Shaping a nanobody against a mite enzyme

Our target is 6-pyruvoyl tetrahydrobiopterin synthase from Acari: MGTSTSSPLVYLTRIESFSACHRLHSIRLSEEENRELFGKCNNLNGHGHNYKVEVTVKGVVDRLTGMVMNLTDLKFIINDVLKQLDHKNIDKDVPYFAEKQLVSSAENIAVFIFEKMSEKLSHCVSLHSIKLYETDKNVVEYRGKFQ

The binder we start from is a nanobody: QVQLVESGGGLVQAGGSLRLSCAVSGRTGDVQKSGWFRQAPGKEREFVATITRAFDDTLYADSVKGRFTISRDTAKNMVFLQMNSLKIEDTALYYCAVAEITGGRPRSSPDQYAYWGQGTQVTVSS

This is the structural model for those sequences.
């Protein structure tokens, strides 16, 4: 809730990083289907990425502070979420993935980050998007919407 | 606009079971979470269970954990609450609710939820 009538609606992005390893594997597919679908990413010993995450929130500019929200607070919230993944094997060490037998694709990781961020952000801002870079060239964006 | 219709309430003996259903319709593209809340006469609405849409991540109130199970049918836009081992203190009006894409409130807070059903009565007798 900003000023009553005419405060700008602004999108604010913070970028953070984490490192994790994983294996692309679905228990719902045969071993041959997994090898064909995921190729090298199905290697039993897994592989790792240095992920970059762009978290975008939106809100009105507070007349008193001139901010949508404090960037130091946003940093703390993002890092609190990313600690669940950082330096972890996503498939084995992250209960959300391990217990649900979720494929640890960039798409599913972006959805996980979105959900955890939405639980922690102030009600004064809305979570707009998560953009997850698995590599410099492999990017996934999730905006919290379903078909 | 999202609309919710609960069904499945009724009278049941202590120790018995009941399954509540909630049909969710309308513009559901922004719905992120579904939940069940309950309200006994003269008391505040209390959290029962919630489930996320993406991966069915569940959270339960301590008072129902192990006895109640929340679930979804994605094909039918339905939310369910299976209630087993019912106790007299479970007697309440049960509400289905959904939350949209918003910032920061706990999944257990009624304030997280934008749309609510009319409620279905559950009465547990000894």
């Amino acid at each position: 809730m900003g000023t009553s009538t005419s405060s700008p609606l602004v999108y604010l992005t913070r970028i953070e990083s984490f490192s994790a390893c994983h294996r692309l594997h679905s228990i719902r597919l045969s071993e041959e289907e997994n090898r064909e679908l995921f190729g090298k990413c199905n290697n039993l010993n897994g592989h790792g990425h240095n992920y970059k995450v762009e978290v975008t929130v939106k809100g009105v500019v507070d007349r008193l502070t001139g901010m949508v929200m404090n960037l130091t607070d946003l940093k703390f919230i993002i890092n609190d979420v990313l600690k669940q993944l950082d330096h972890k094997n996503i498939d084995k060490d992250v209960p959300y993935f391990a217990e649900k037998q979720l494929v640890s694709s960039a798409e599913n990781i972006a959805v996980f980050i979105f959900e955890k961020m939405s639980e922690k952000l102030s009600h004064c801002v809305s979570l707009h998007s998560i953009k997850l870079y698995e590599t410099d060239k492999n990017v996934v964006e999730y905006r919290g919407k379903f078909q | 606009q999202v609309q919710l219709v609960e069904s499945g309430g009724g009278l049941v003996q202590a120790g018995g079971s009941l399954r509540l259903s909630c049909a969710v319709s309308g513009r559901t593209g922004d719905v992120q979470k579904s939940g069940w809340f309950r309200q006994a006469p003269g008391k505040e609405r209390e959290f029962v269970a919630t489930i996320t849409r993406a991966f069915d991540d569940t959270l339960y109130a301590d008072s129902v954990k192990g006895r109640f199970t929340i679930s979804r049918d994605t094909a039918k836009n339905m939310v369910f609450l299976q209630m087993n081992s019912l106790k007299i203190e479970d007697t309440a009006l049960y509400y289905c609710a959904v939350a949209e894409i918003t910032g920061g409130r706990p999944r257990s807070s009624p304030d997280q939820y934008a749309y609510w059903g009319q409620g279905t009565q559950v009465t547990v007798s000894s």

Numbering runs sequentially along each chain, not by an antibody scheme. The site combines a helical face of the target (Y96, K100, N108, V111, F114, E115, E119), a loop around L121 and H123, and the tail, G144 to F146. The binder's CDR1 meets the tail, CDR2 lies on the helices and F146, and CDR3 reaches from G144 to the loop.

Every structure and outcome you will see is a computed prediction, plausible but never measured. Each step mutates the best design so far, which we call the incumbent.

Step 1. Q32→D, R53→T and R107→S, against the target: probably a large impairment. In the incumbent, Q32 hydrogen-bonds to the backbone of the target's G144, R53 rests on its F146, and R107 forms a salt bridge with its E119. The variant cannot be placed reliably. All three replacements are shorter and may fall short of those partners, but we cannot apportion the blame.

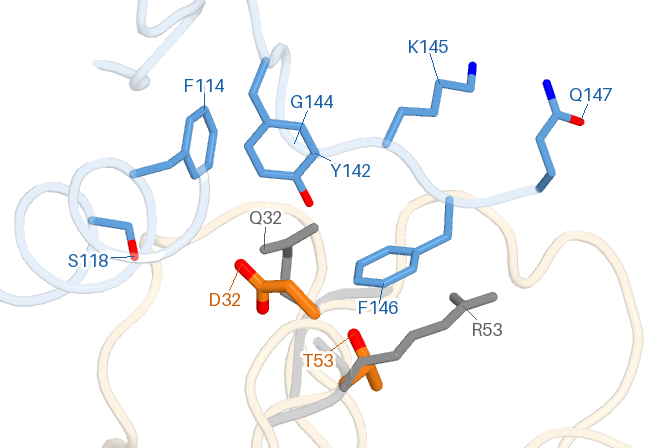
Q32→D and R53→T laid onto the earlier pose near target G144 and F146, with old side chains gray, new ones orange and target residues blue. These views use one predicted model apiece and draw its polar contacts as dashes; the discussion ignores those that don't recur across predictions.

Step 2. G103→Y and R105→H in the binder: likely on par with the incumbent, which stays. Where glycine only grazed the target, tyrosine packs against S118, S126 and L127 and hydrogen-bonds to the L127 backbone. The binder's Q32 also gains the target's F146. But histidine gives up the arginine's contact with target H123, binder G29 loses its backbone bond to F146, and binder R107 nears the target's like-charged K116. Gains and losses may simply cancel.

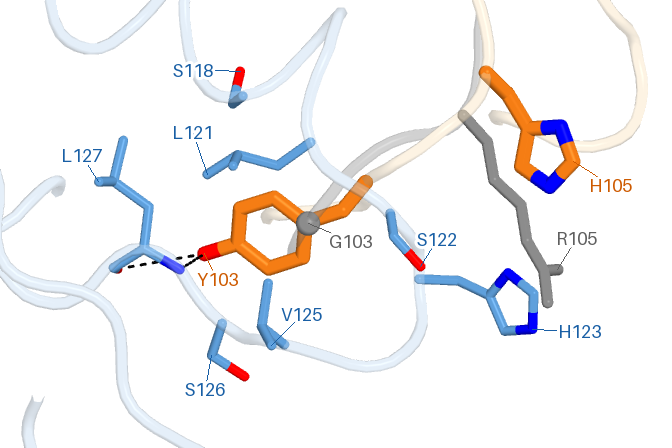
G103→Y and R105→H beside target S118, H123, S126 and L127.

Step 3. With A54→V, I101→T and G104→N, the predicted outcome for engagement of the target is a heavy loss. A54 sat against the target's F146, I101 against its F114 and G144, and G104 bonded to its L121 backbone. No trustworthy pose remains. Valine adds bulk, threonine adds polarity and asparagine restricts a flexible backbone, and any of these might be responsible.

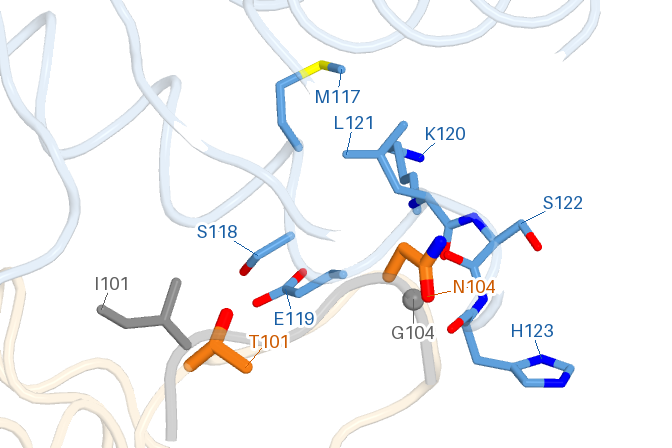
G104→N and I101→T laid onto the earlier pose near target S118, L121 and S122.

Step 4. Given T52→H and R105→Y, affinity will probably drop sharply. T52 packed against the target's E115 and R105 against its H123, and the variant finds no settled position. Perhaps a ring is too large where the small threonine sat, though the tyrosine could also be at fault.

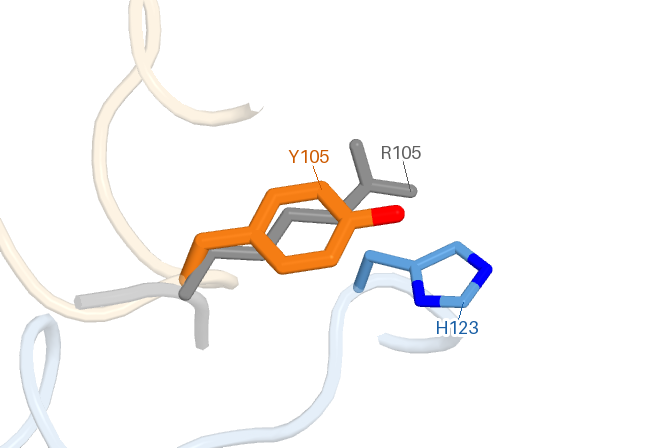
R105→Y next to target H123.

Step 5. After I101→R and R107→K, the binder is expected to show a large loss in affinity, and its placement becomes uncertain. The first mutation brings a charge to a hydrophobic contact with the target's F114. The second keeps a positive charge for the target's E119, but lysine may not reproduce arginine's reach and hydrogen bonding.

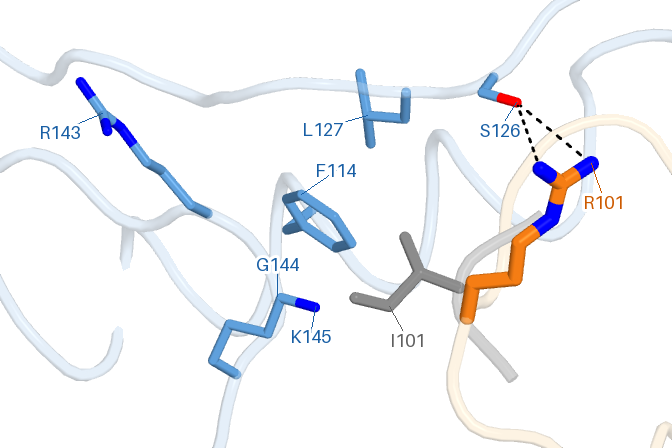
I101→R among target F114, L127 and G144.

Step 6. F55→I, against the target: probably a severe impairment. This mutation comes alone, so we can attribute the result. The phenylalanine nestles among the target's Y96, K100, L102, N108 and V111; with isoleucine there is no dependable pose. Both are hydrophobic, so I infer that this pocket needs the size and flat shape of the ring.

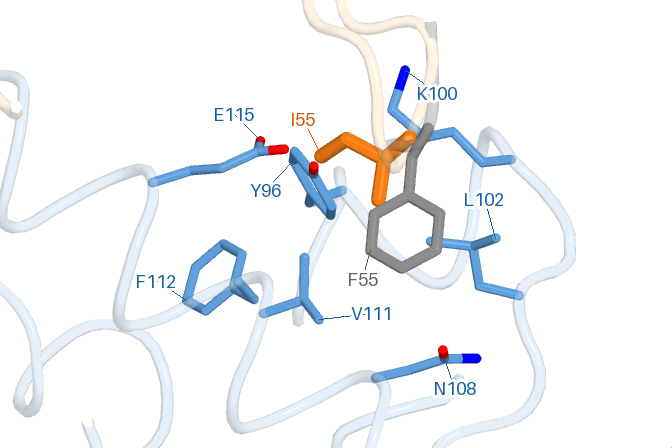
F55→I laid onto the earlier pose among target Y96, K100, L102, N108 and V111.

Step 7. D57→W, I101→L and R105→N: likely a far poorer binder than the incumbent. D57 lay against the target's Y96 and formed a salt bridge with its K100, which tryptophan cannot do. The other mutations reshape the side chains facing the target's F114 and H123. With no credible complex to inspect, the missing bridge is only one suspect.

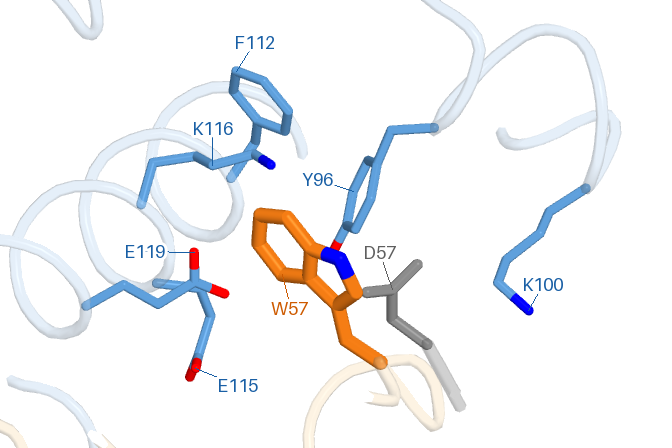
D57→W near target Y96 and K100.

Step 8. For V31→A and F55→Y, the predicted outcome is a loss, though a less drastic one. V31 only brushed the target's F146, whereas F55 filled the helical pocket. The variant's pose is doubtful. Tyrosine keeps the ring, but its hydroxyl may sit badly near the target's L102 and V111; we cannot separate that from the alanine's effect.

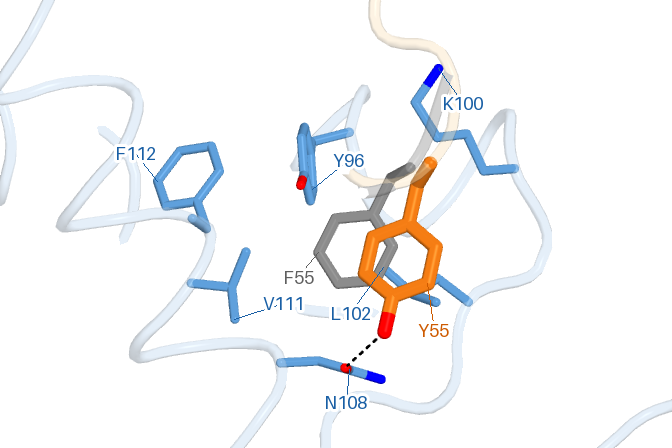
F55→Y among target Y96, L102, N108 and V111.

Step 9. Given R53→K and R107→S, affinity will probably fall steeply, and the binding position is unresolved. Lysine keeps the charge at 53 but lacks arginine's flat end group, which suits a ring like the target's F146. Serine again removes the bridge to the target's E119, a loss this step shares with step 1.

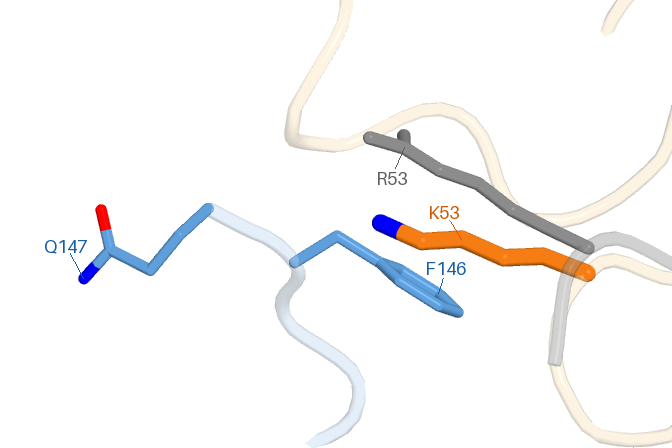
R53→K laid onto the earlier pose beside target F146.

Step 10. After A54→S and I101→T, we expect much weaker affinity than the incumbent's. Both put hydroxyls where nonpolar side chains touched aromatic rings, the target's F146 and F114 respectively. No convincing pose emerges. Burying those hydroxyls may be costly, though neither mutation is tested alone.

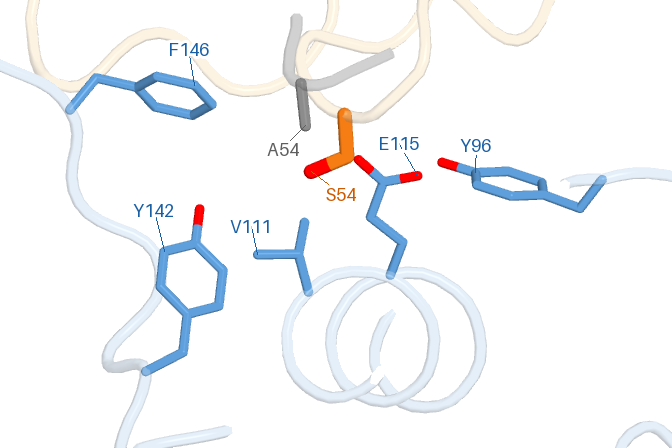
A54→S laid onto the earlier pose near target V111, Y142 and F146.

Step 11. G29→S, against the target: a probable improvement, and our new incumbent. Serine makes the same backbone-to-backbone hydrogen bond with the target's F146 that glycine did, so the contacts do not explain the gain. One possibility is that the less flexible residue steadies CDR1.

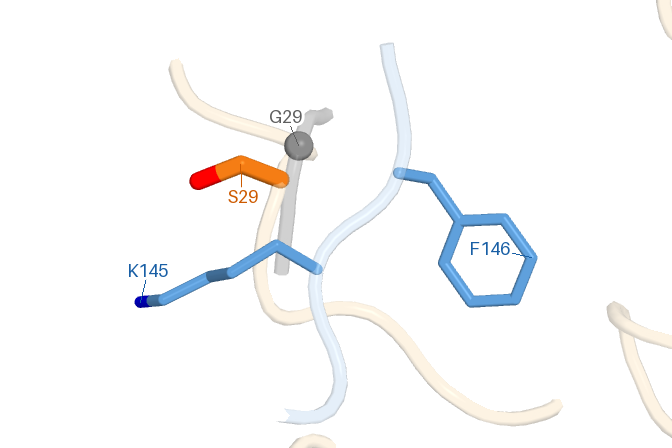
G29→S alongside target K145 and F146.

Step 12. S29→R and F55→Y: likely a much poorer binder than the incumbent, with no reliable placement. Arginine replaces the small residue bonded to the target's F146 and brings positive charge near its K145. Tyrosine again adds a hydroxyl to the helical pocket. Either could hurt, and we keep S29 and F55.

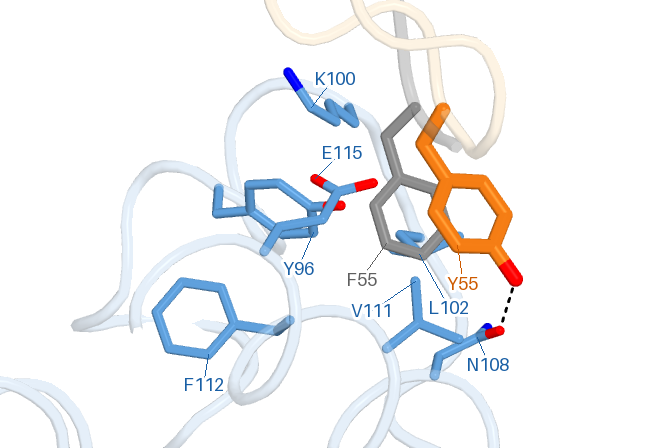
F55→Y in the pocket of target Y96, K100, L102 and V111.

Step 13. For R105→G, the predicted outcome is a large loss. In the current incumbent this arginine only skims the target's E119, yet without it the pose cannot be trusted. So light a contact does not account for that. Glycine may loosen CDR3, or the positive charge may matter near the glutamate.

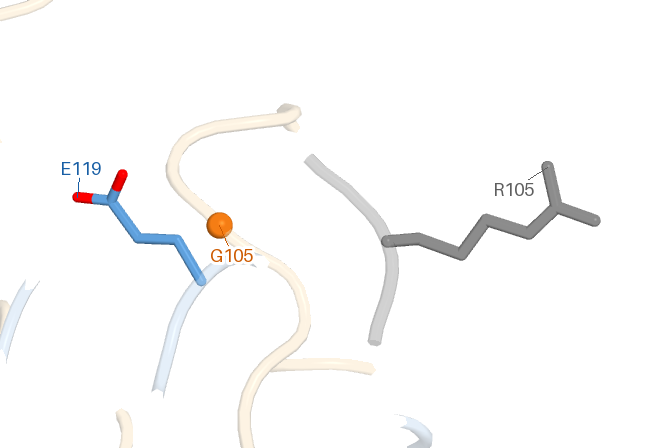
R105→G laid onto the earlier pose near target E119.

Step 14. Given Q32→L, T102→V and R105→G, affinity will probably increase, and all three carry forward. Leucine trades glutamine's hydrogen bond to the target's G144 for packing on G144 and F146. Valine packs on the target's F114, where threonine only grazed S118. G105 now bonds to the target's backbone at S118 and L121, while binder G104 shifts its bonding from L121 to S122 and V125. Binder R107 does approach the target's positive K116. Notice that R105→G was predicted to be harmful alone. The new hydrophobic contacts may hold the binder so that a flexible CDR3 can settle, but the credit belongs to the combination.

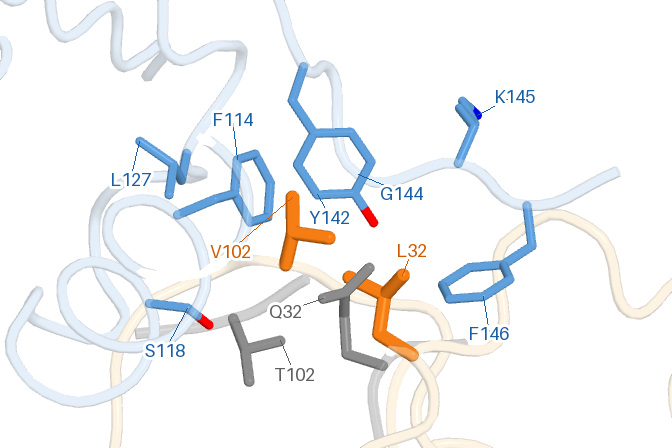
Q32→L and T102→V beside target F114, G144 and F146.

Step 15. After S34→T and I101→V, the binder is expected to gain affinity, and it becomes the incumbent. Position 34 has no lasting contact with the target before or after. I101 had by now lost its steady contacts, and valine only brushes the target's L127. The interface offers little explanation; the effect may lie in how the binder supports its own loops.

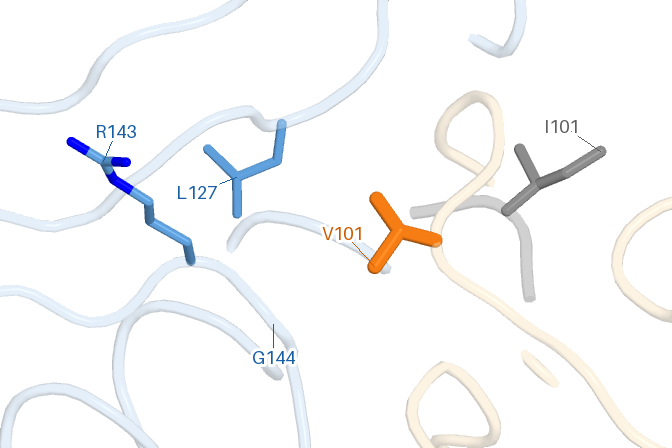
I101→V near target L127, R143 and G144.

Step 16. V101→I, against the target: probably a wash, so V101 stays. The restored isoleucine packs on the target's F114 and S126, where valine just reached L127, yet the extra contact brings no predicted benefit. Either side chain seems acceptable here, which hints that T34 contributed to the previous gain.

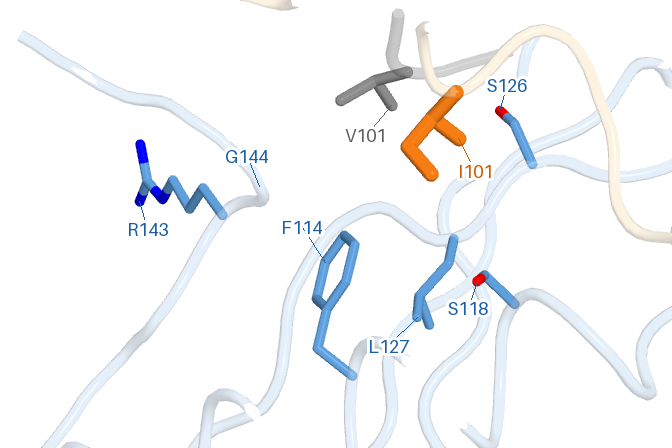
V101→I among target F114, S126 and L127.

Step 17. R53→I and D57→N: likely a far poorer binder than the incumbent. Isoleucine removes the long side chain lying on the target's F146, and asparagine keeps aspartate's shape but loses the charge that pairs with its K100. The pose becomes unreliable, and either loss could be the cause.

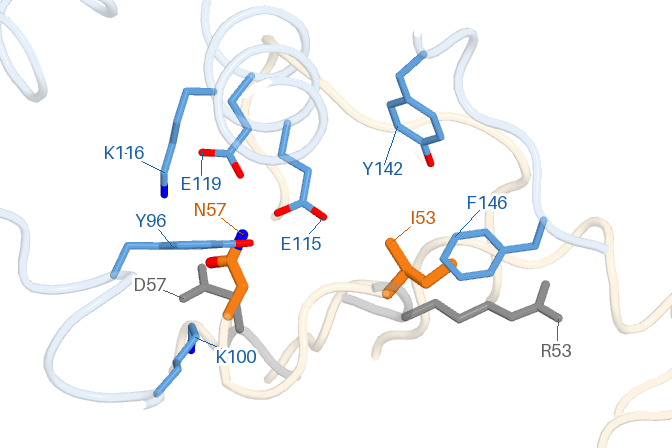
D57→N and R53→I laid onto the earlier pose near target Y96, K100 and F146.

The best design overall comes from step 15 and carries G29→S, Q32→L, S34→T, I101→V, T102→V and R105→G. It is predicted to bind far better than the start, with moderate confidence in its interface.

Here is its sequence: QVQLVESGGGLVQAGGSLRLSCAVSGRTSDVLKTGWFRQAPGKEREFVATITRAFDDTLYADSVKGRFTISRDTAKNMVFLQMNSLKIEDTALYYCAVAEVVGGGPRSSPDQYAYWGQGTQVTVSS

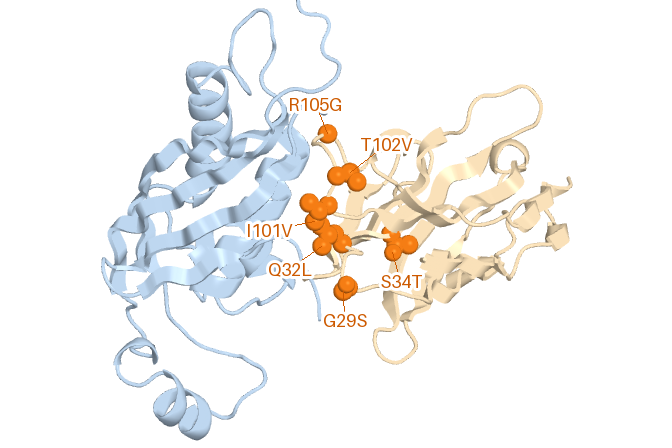
The whole final complex, target pale blue and binder pale orange, with side chains that differ from the start as orange spheres.

So what does this target want? The predictions favor phenylalanine at binder position 55, in the pocket of target Y96, K100, L102, N108 and V111. They favor keeping three salt bridges: binder D30 to target K145, D57 to K100, and R107 to E119. Binder T52 stays small against target E115, and R53 stays on F146. The support for these is indirect, since D30 was never changed and the others changed only in company.

Along the target's tail, the predictions favor serine at binder position 29, bonded to the F146 backbone, and leucine at 32. In CDR3 they favor valine or isoleucine at 101, valine at 102, and glycines at 104 and 105 that pair with the target's backbone between S118 and V125, with threonine at 34 in the background.

They argue against losing the ring at 55, and against glycine at 105 without L32 and V102. More tentatively, avoid tyrosine at 55, polar or charged residues at 101, and neutralizing 57 or 107. Extra contacts alone did not improve predicted affinity in steps 2 and 16, so judge each mutation in the design that surrounds it.